Mutating an antibody Fv against a bacterial protein

A loop proline, surrounded by VH side chains and with charged target residues nearby, marked the modeled site on the target, a bacterial large polyvalent protein associated domain-containing protein. All structures and outcomes here were computed predictions, and none was measured in an assay.

Target sequence: MTLNHVQERLINELMDYARKEYPEIRLGEITDSPSSSDHVWVIIKGIDWDDDDRVTDFTEYMSGKQEDVLVEYGYPISLMPVSMQ

Starting Fv: VH: EVQLQESGPSLVKPSQTLSLTCSVTGDSVANDVWSWIRKFPGNKLEYMGYIAKTGSTRYHPSLKSRISITRDTSKNQHYLQLSSVTTEDTATYYCANFYLDYWGEGTLVTVSA VL: DIVLTQSPATLSVTPGDSVSLSCRASQSVSNVLHWYQQKSHESPRLLIKYASESISGIPSRFSGSGSGTDFTLSINSVETEDFGMYFCQQDYEFPDTFGGGTKLEIK

This is the structural model for those sequences.
């Protein structure tokens, strides 16, 4: 998929925000959402994404910032914690 | 503005434990992730590890058996301990925030008999 | 560990010259590569983050480019205060690693 310069900057901003609380995560693959080609999924790598509570905490931590990005810039971008492929 | 200052002994004997303090002003040590980095003679930089807001730590694999990073929120300080040092641990030691955009002044530690 | 190889090791220039410093990663780091300047007896200073993003307070003559494995720091019209060491750093994969540095010195 192709990202514009604004989307790249917003992804970096979202990664910085996430790593403030989850310093162990790292950038993985960037892809479209299965349900919407406009929705960017940023696949996140980390040490312990097998823990459902940790995934829930991460999702809650990120939800507000991701919404702010959507409202202010119009870009739906989500950081997605997934197991290794 | 966040400011960082390293302190500790400048000379450590082989086999001893190197202990350094990073004093933080302008922010609470509990509100950020804090890193230690060292620079060897010859300008080689090595990221040593960090302590997260939760108190959990992550260390460079080559140091994992000898390193400890801790903090004291009441003193607004975080600490580096490196045990069983050798002359190869001679370096300038820096504390920094997680994103490495705020660095302390650095302190040279020489390991010598 | 991801190895970052910087070239050249030393770059001798006259003030006013424009220069490019290279950083090559042993595997892709996407755009998660940052550039630092360190002058004698000073701490490192962040110049560029995420390969090309500018930092507030850094002169616009510093710019960065690249993605994946090949990265460049460009200095347009070098000034006398620019002489010193330049390091690239990746934090795409732990442990974070630094390049060996390029020394920018007066010709």
């Amino acid at each position: 998929m192709t990202l514009n310069h604004v989307q790249e900057r917003l992804i970096n901003e979202l990664m910085d925000y996430a790593r403030k609380e989850y310093p162990e995560i790292r950038l993985g693959e960037i892809t479209d959402s299965p349900s919407s080609s406009d929705h960017v999924w940023v696949i996140i790598k980390g040490i312990d994404w097998d823990d459902d509570d940790r995934v829930t905490d991460f999702t809650e931590y990120m939800s507000g910032k991701q919404e702010d990005v959507l409202v202010e810039y119009g870009y739906p971008i989500s950081l997605m914690p997934v197991s290794m492929q | 503005e966040v400011q960082l200052q390293e302190s500790g002994p400048s000379l450590v004997k082989p086999s001893q434990t190197l202990s350094l303090t990073c004093s933080v002003t302008g922010d609470s040590v509990a509100n950020d992730v804090w890193s230690w980095i060292r620079k060897f003679p010859g300008n080689k930089l090595e990221y040593m590890g960090y302590i997260a807001k939760t108190g959990s730590t992550r260390y460079h694999p080559s140091l994992k058996s000898r390193i400890s990073i801790t903090r004291d929120t009441s003193k607004n300080q975080h600490y580096l301990q490196l045990s069983s040092v050798t002359t190869e641990d001679t370096a300038t030691y820096y504390c920094a925030n997680f994103y490495l955009d705020y660095w302390g002044e650095g302190t040279l530690v020489t390991v010598s008999a | 560990d991801i190895v970052l190889t910087q070239s050249p090791a030393t770059l001798s220039v006259t003030p006013g010259d424009s220069v490019s410093l290279s950083c090559r990663a042993s595997q892709s780091v996407s755009n998660v590569l940052h550039w630092y300047q360190q002058k004698s007896h000073e701490s490192p200073r962040l110049l560029i983050k995420y390969a090309s993003e500018s930092i507030s307070g850094i002169p616009s003559r510093f710019s960065g480019s690249g993605s994946g494995t090949d990265f460049t720091l460009s200095i347009n019209s070098v000034e006398t205060e620019d002489f010193g060491m330049y390091f690239c750093q990746q934090d795409y994969e732990f442990p974070d690693t630094f390049g060996g540095g390029t020394k920018l010195e007066i010709k």

Numbering ran sequentially along each chain, not by an antibody scheme. Binder residues carry VH or VL, and all others belong to the target. Each variant was built on, and compared with, the best design so far, the incumbent.

Variant 1 was VH p.Phe98Leu + VL p.Tyr92Phe. VH Phe98, in CDR-H3, had rested against Arg19 and Pro23, and VL Tyr92, in CDR-L3, against Leu27. With both introduced, predicted affinity rose, and this became the incumbent. The new residues kept the same partners, suggesting that neither the VH ring nor the VL hydroxyl was needed, though the contacts did not explain the gain.

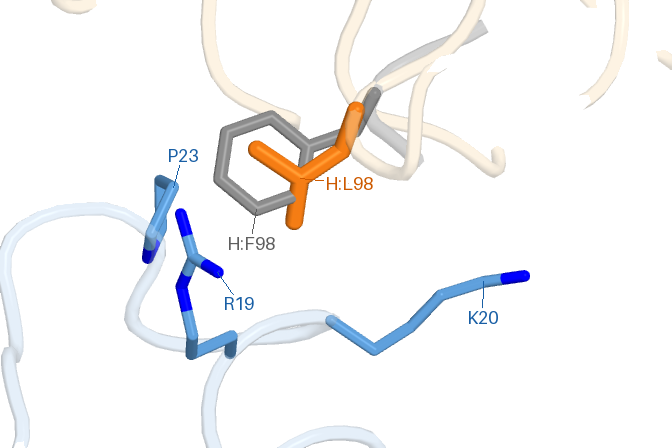
VH p.Phe98Leu beside Arg19, Lys20 and Pro23, with the old side chain gray, the new one orange and target residues blue. Each close-up shows one of several predicted models, with close polar atoms joined by dashes; some don't hold up in repeat predictions, and the text doesn't count them.

Variant 2 was VH p.Tyr99Asp + VL p.Glu53Lys + VL p.Asp96Ser. The old residues had, respectively, hydrogen-bonded to the Asp16 backbone, hydrogen-bonded to Asn12 and formed a salt bridge with Arg26. When these were modeled, the complex was severely destabilized. No reliable pose emerged. Placing an acid near Asp16 while removing one from Arg26 plausibly spoiled the charge pairing.

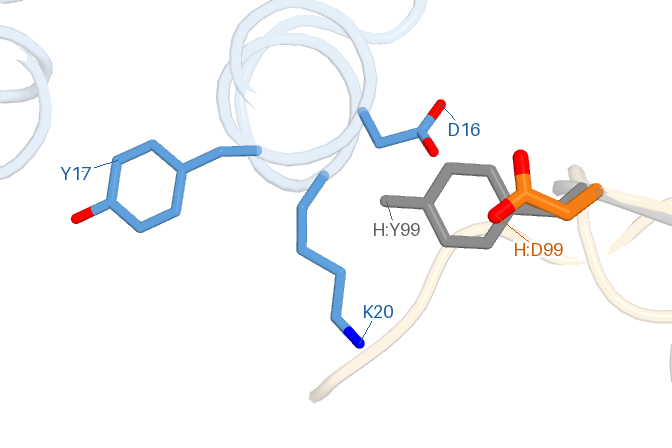
VH p.Tyr99Asp overlaid on the incumbent's pose, with Asp16, Tyr17 and Lys20.

Variant 3 was VL p.Asp91Gly + VL p.Phe92Leu. VL Asp91 had made a salt bridge to Arg19 and a backbone hydrogen bond to Arg26, while its neighbor lay against Leu27. Scoring suggested far poorer predicted binding. The Fv could not be placed with confidence, perhaps because glycine removed the charge and loosened CDR-L3.

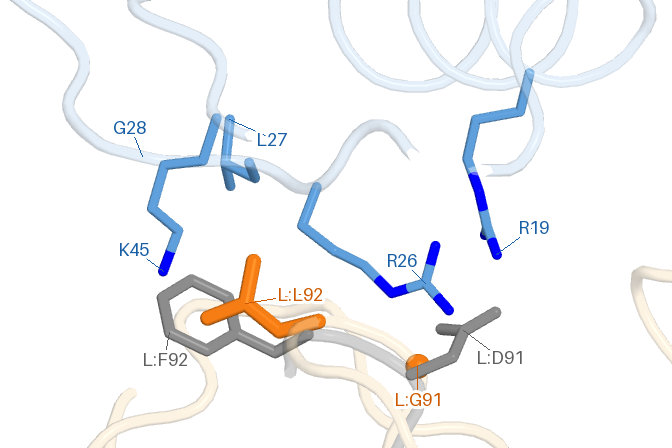
VL p.Asp91Gly + VL p.Phe92Leu overlaid on the incumbent's pose, with Arg19, Arg26 and Leu27.

Variant 4, VL p.Phe92Glu + VL p.Phe94Glu, replaced the rings lying on Leu27 and Arg26. With these introduced, predicted affinity fell sharply. The pose shifted, and neither glutamate held a lasting contact. Carboxylates were probably poor substitutes for nonpolar surface, even beside an arginine.

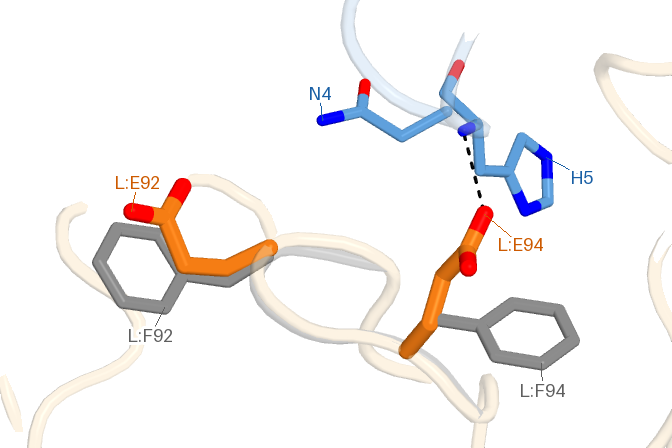
VL p.Phe92Glu + VL p.Phe94Glu with Asn4 and His5, the incumbent overlaid on the variant's pose.

Variant 5 was VH p.Tyr50Gln + VH p.Lys53Leu, in CDR-H2. The tyrosine had touched Pro23 and hydrogen-bonded to the Glu24 backbone; the lysine had touched Lys20 and paired with Glu21. When these were modeled, the complex was greatly destabilized. Its pose was uncertain, and losing the ring, the salt bridge or both may have been responsible.

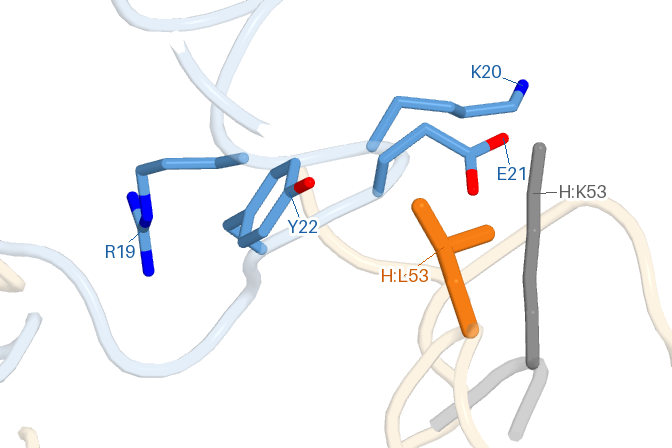
VH p.Lys53Leu overlaid on the incumbent's pose, with Lys20, Glu21 and Tyr22.

Variant 6 was VL p.Val32Trp + VL p.Asp91Glu + VL p.Phe92Met. The valine had grazed Leu27, the aspartate had held Arg19 and Arg26, and the phenylalanine had covered Leu27. Scoring suggested much weaker predicted binding, with no dependable pose. Since charge was preserved, crowding or altered side-chain reach seemed the likelier cause.

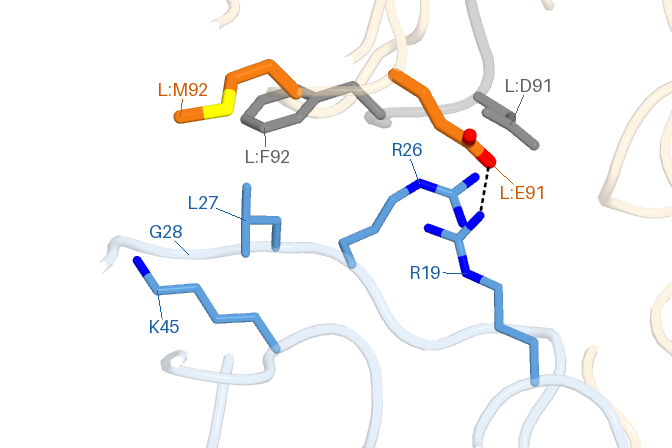
VL p.Asp91Glu + VL p.Phe92Met with Arg19, Arg26 and Leu27.

Variant 7 was VH p.Leu98Phe + VH p.Tyr99Gly + VL p.Phe92Tyr. It restored the starting residues facing Arg19, Pro23 and Leu27, and removed the tyrosine at Asp16. With these introduced, predicted affinity fell steeply. No clear pose remained, possibly because losing that ring compounded the reversal of the earlier gain.

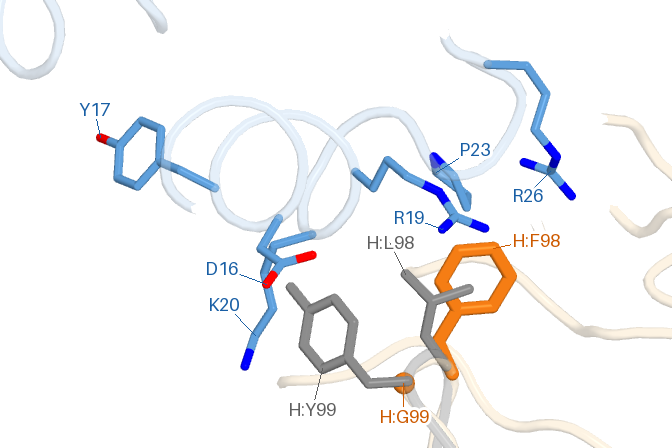
VH p.Leu98Phe + VH p.Tyr99Gly overlaid on the incumbent's pose, with Asp16, Arg19 and Pro23.

Variant 8 was VH p.Ala52Phe + VL p.Asp91Pro + VL p.Asp96Ser. The alanine had sat against Pro23, and the aspartates had paired with Arg19 and Arg26. When these were modeled, the complex was strongly destabilized and its geometry unresolved. Both salt-bridging acids were gone, and phenylalanine may have crowded Pro23.

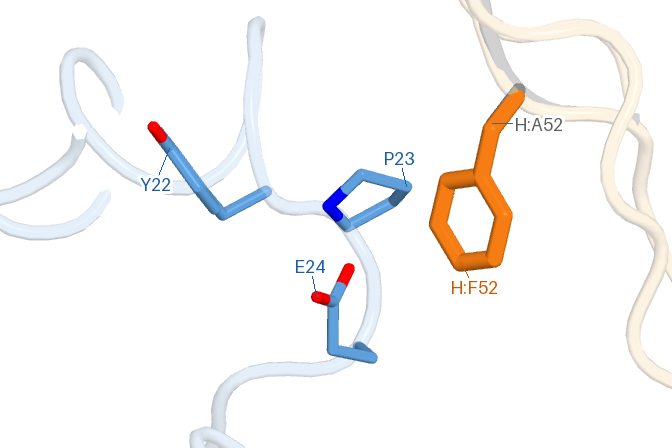
VH p.Ala52Phe overlaid on the incumbent's pose, with Tyr22, Pro23 and Glu24.

Variant 9 was VL p.Asn31Arg + VL p.Tyr50Trp. The CDR-L1 asparagine had brushed Asn12; the CDR-L2 tyrosine had lain across Asn12 and Asp16, hydrogen-bonding to the latter. Scoring suggested poorer predicted binding. The arginine reached Glu8, the tryptophan met Asn12 and Met15 while keeping the Asp16 bond, and VL Val32 settled against Leu27. These contacts did not explain the decline.

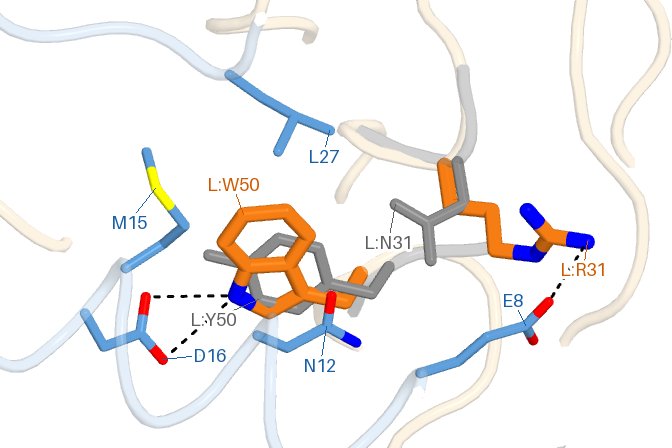
VL p.Asn31Arg + VL p.Tyr50Trp with Glu8, Asn12, Met15 and Asp16.

Variant 10 was VL p.Tyr50Ala + VL p.Phe94Leu + VL p.Asp96Glu. The tyrosine had engaged Asn12 and Asp16, and the other two Arg26. With these introduced, predicted affinity held roughly steady, and the incumbent stayed. The alanine and glutamate had no stable partners, while the leucine met Glu8, Ile11, Leu27 and Ile30 and made a backbone hydrogen bond to Asn12. This was a different pose, so it said little about tolerance in the original one.

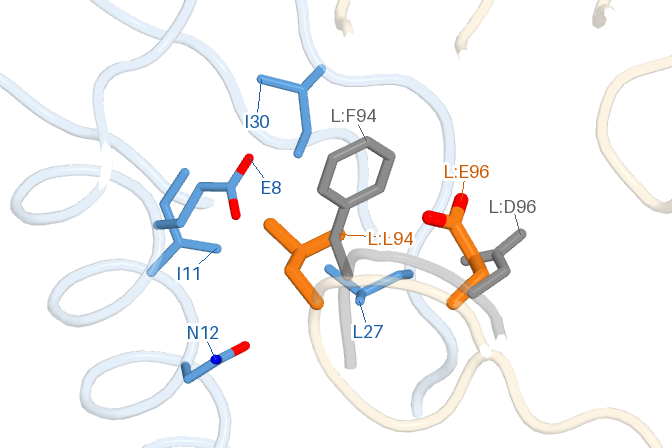
VL p.Phe94Leu + VL p.Asp96Glu with Ile11, Leu27 and Ile30, the incumbent overlaid on the variant's pose.

Variant 11 was VH p.Ser28Lys + VH p.Arg58Glu + VH p.Tyr99Phe. The serine had lacked a steady contact, the arginine had sat near the like-charged Arg26, and the tyrosine had touched Asp16 and bonded to its backbone. When these were modeled, the complex was stabilized, and this became the incumbent. VH Lys28 remained unengaged, VH Glu58 grazed Glu24, and VH Phe99 lay along Asp16, Arg19 and Lys20. Lys20 lost its salt bridge to VH Asp32 and its contact with VH Lys53. Relieved repulsion and broader packing on the helix could each have helped, but neither was isolated.

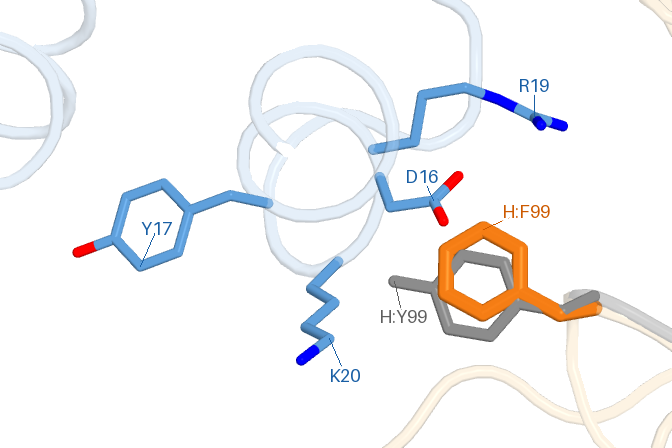
VH p.Tyr99Phe with Asp16, Arg19 and Lys20.

Variant 12, VH p.Glu58Tyr + VL p.Phe92Leu, changed the residue skimming Glu24 and the ring on Leu27. Scoring suggested far poorer predicted binding. No trustworthy pose was found. Added bulk in CDR-H2, reduced coverage of Leu27 or both might have been the cause.

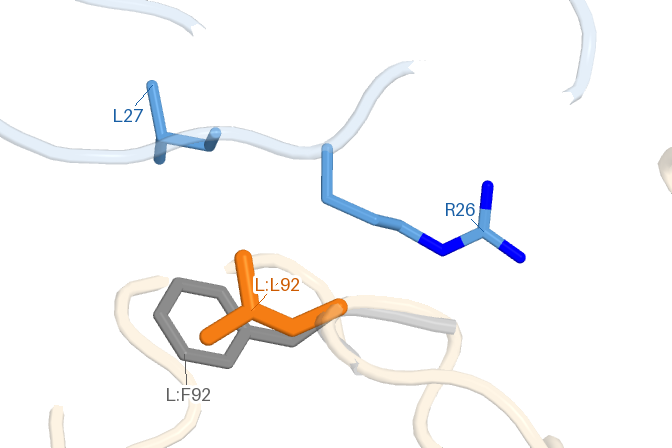
VL p.Phe92Leu overlaid on the incumbent's pose, with Arg26 and Leu27.

Variant 13 was VH p.Phe99Gly + VL p.Val32Thr. The ring had spanned Asp16, Arg19 and Lys20, and the valine had just reached Leu27. With these introduced, predicted affinity fell. Glycine made no lasting contact, and threonine still only brushed Leu27. VH Asp32 regained Lys20 and VL Asn31 hydrogen-bonded to Asn12, apparently too little to replace the ring.

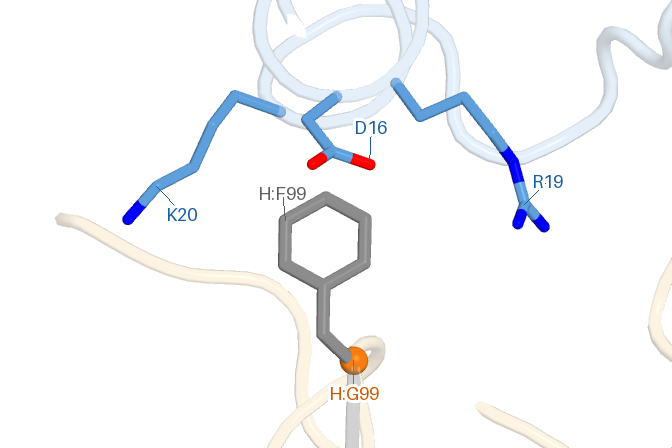
VH p.Phe99Gly with Asp16, Arg19 and Lys20.

Variant 14 was VL p.Tyr50Arg + VL p.Glu53Ser + VL p.Asp91Gly. The old side chains had bonded to Asp16, Asn12 and Arg19, respectively. When these were modeled, the complex was heavily destabilized, leaving no convincing pose. The lost polar contacts probably outweighed any attraction between the new arginine and Asp16.

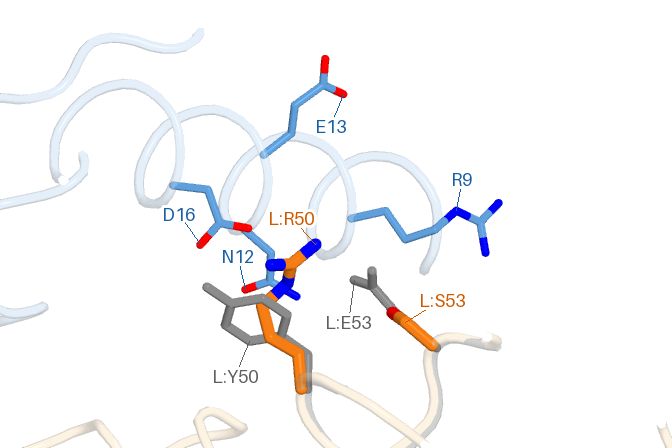
VL p.Tyr50Arg + VL p.Glu53Ser overlaid on the incumbent's pose, with Arg9, Asn12 and Asp16.

Variant 15 was VL p.Glu53Ile + VL p.Phe92Trp. The glutamate had hydrogen-bonded to Asn12, and the phenylalanine had rested on Leu27. Scoring suggested much poorer predicted binding. Isoleucine leaned on Arg9, and tryptophan stayed on Leu27. The missing hydrogen bond or the larger ring may have hurt, though the contacts hardly explained so large a drop.

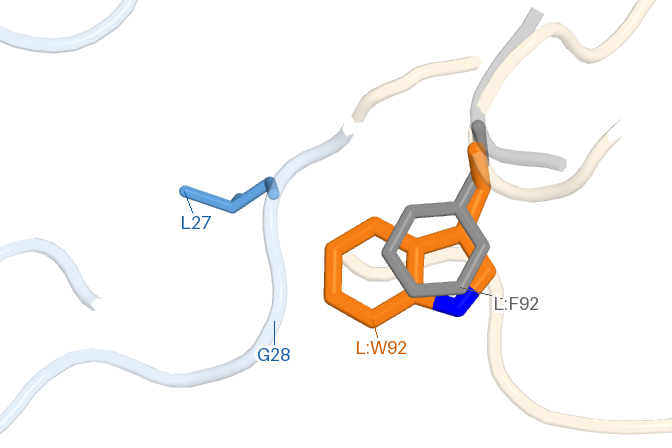
VL p.Phe92Trp with Leu27 and Gly28.

The best design was variant 11, predicted to bind far better than the start, with a confidently modeled interface. It carried VH p.Ser28Lys + VH p.Arg58Glu + VH p.Phe98Leu + VH p.Tyr99Phe + VL p.Tyr92Phe.

Final Fv: VH: EVQLQESGPSLVKPSQTLSLTCSVTGDKVANDVWSWIRKFPGNKLEYMGYIAKTGSTEYHPSLKSRISITRDTSKNQHYLQLSSVTTEDTATYYCANLFLDYWGEGTLVTVSA VL: DIVLTQSPATLSVTPGDSVSLSCRASQSVSNVLHWYQQKSHESPRLLIKYASESISGIPSRFSGSGSGTDFTLSINSVETEDFGMYFCQQDFEFPDTFGGGTKLEIK

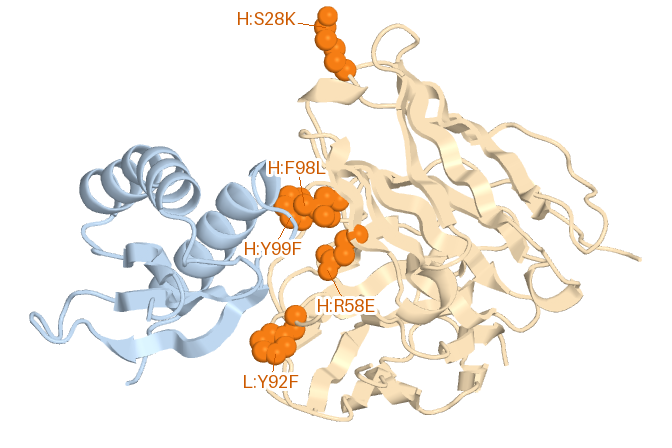
The final complex, with the target pale blue, the binder pale orange and side chains that differ from the start as orange spheres.

The predictions favored a nonpolar cradle for Pro23, built from VH Val33, VH Tyr50, VH Ala52 and VH Leu98. They also favored phenylalanines at VH 99 along the helix, at VL 92 on Leu27 and at VL 94 on Arg26. Around these, the preferred charges were complementary: VL Asp91 for Arg19, VL Asp96 for Arg26 and VH Lys53 for Glu21, with glutamate rather than arginine at VH 58. VL Tyr50 and VL Glu53 supplied hydrogen bonds to Asp16 and Asn12.

The predictions disfavored variants that removed those salt bridges, put glycine or aspartate at VH 99, or placed acids, aliphatic residues or tryptophan at VL 92. Because every variant combined mutations, these preferences for individual positions remained inferences.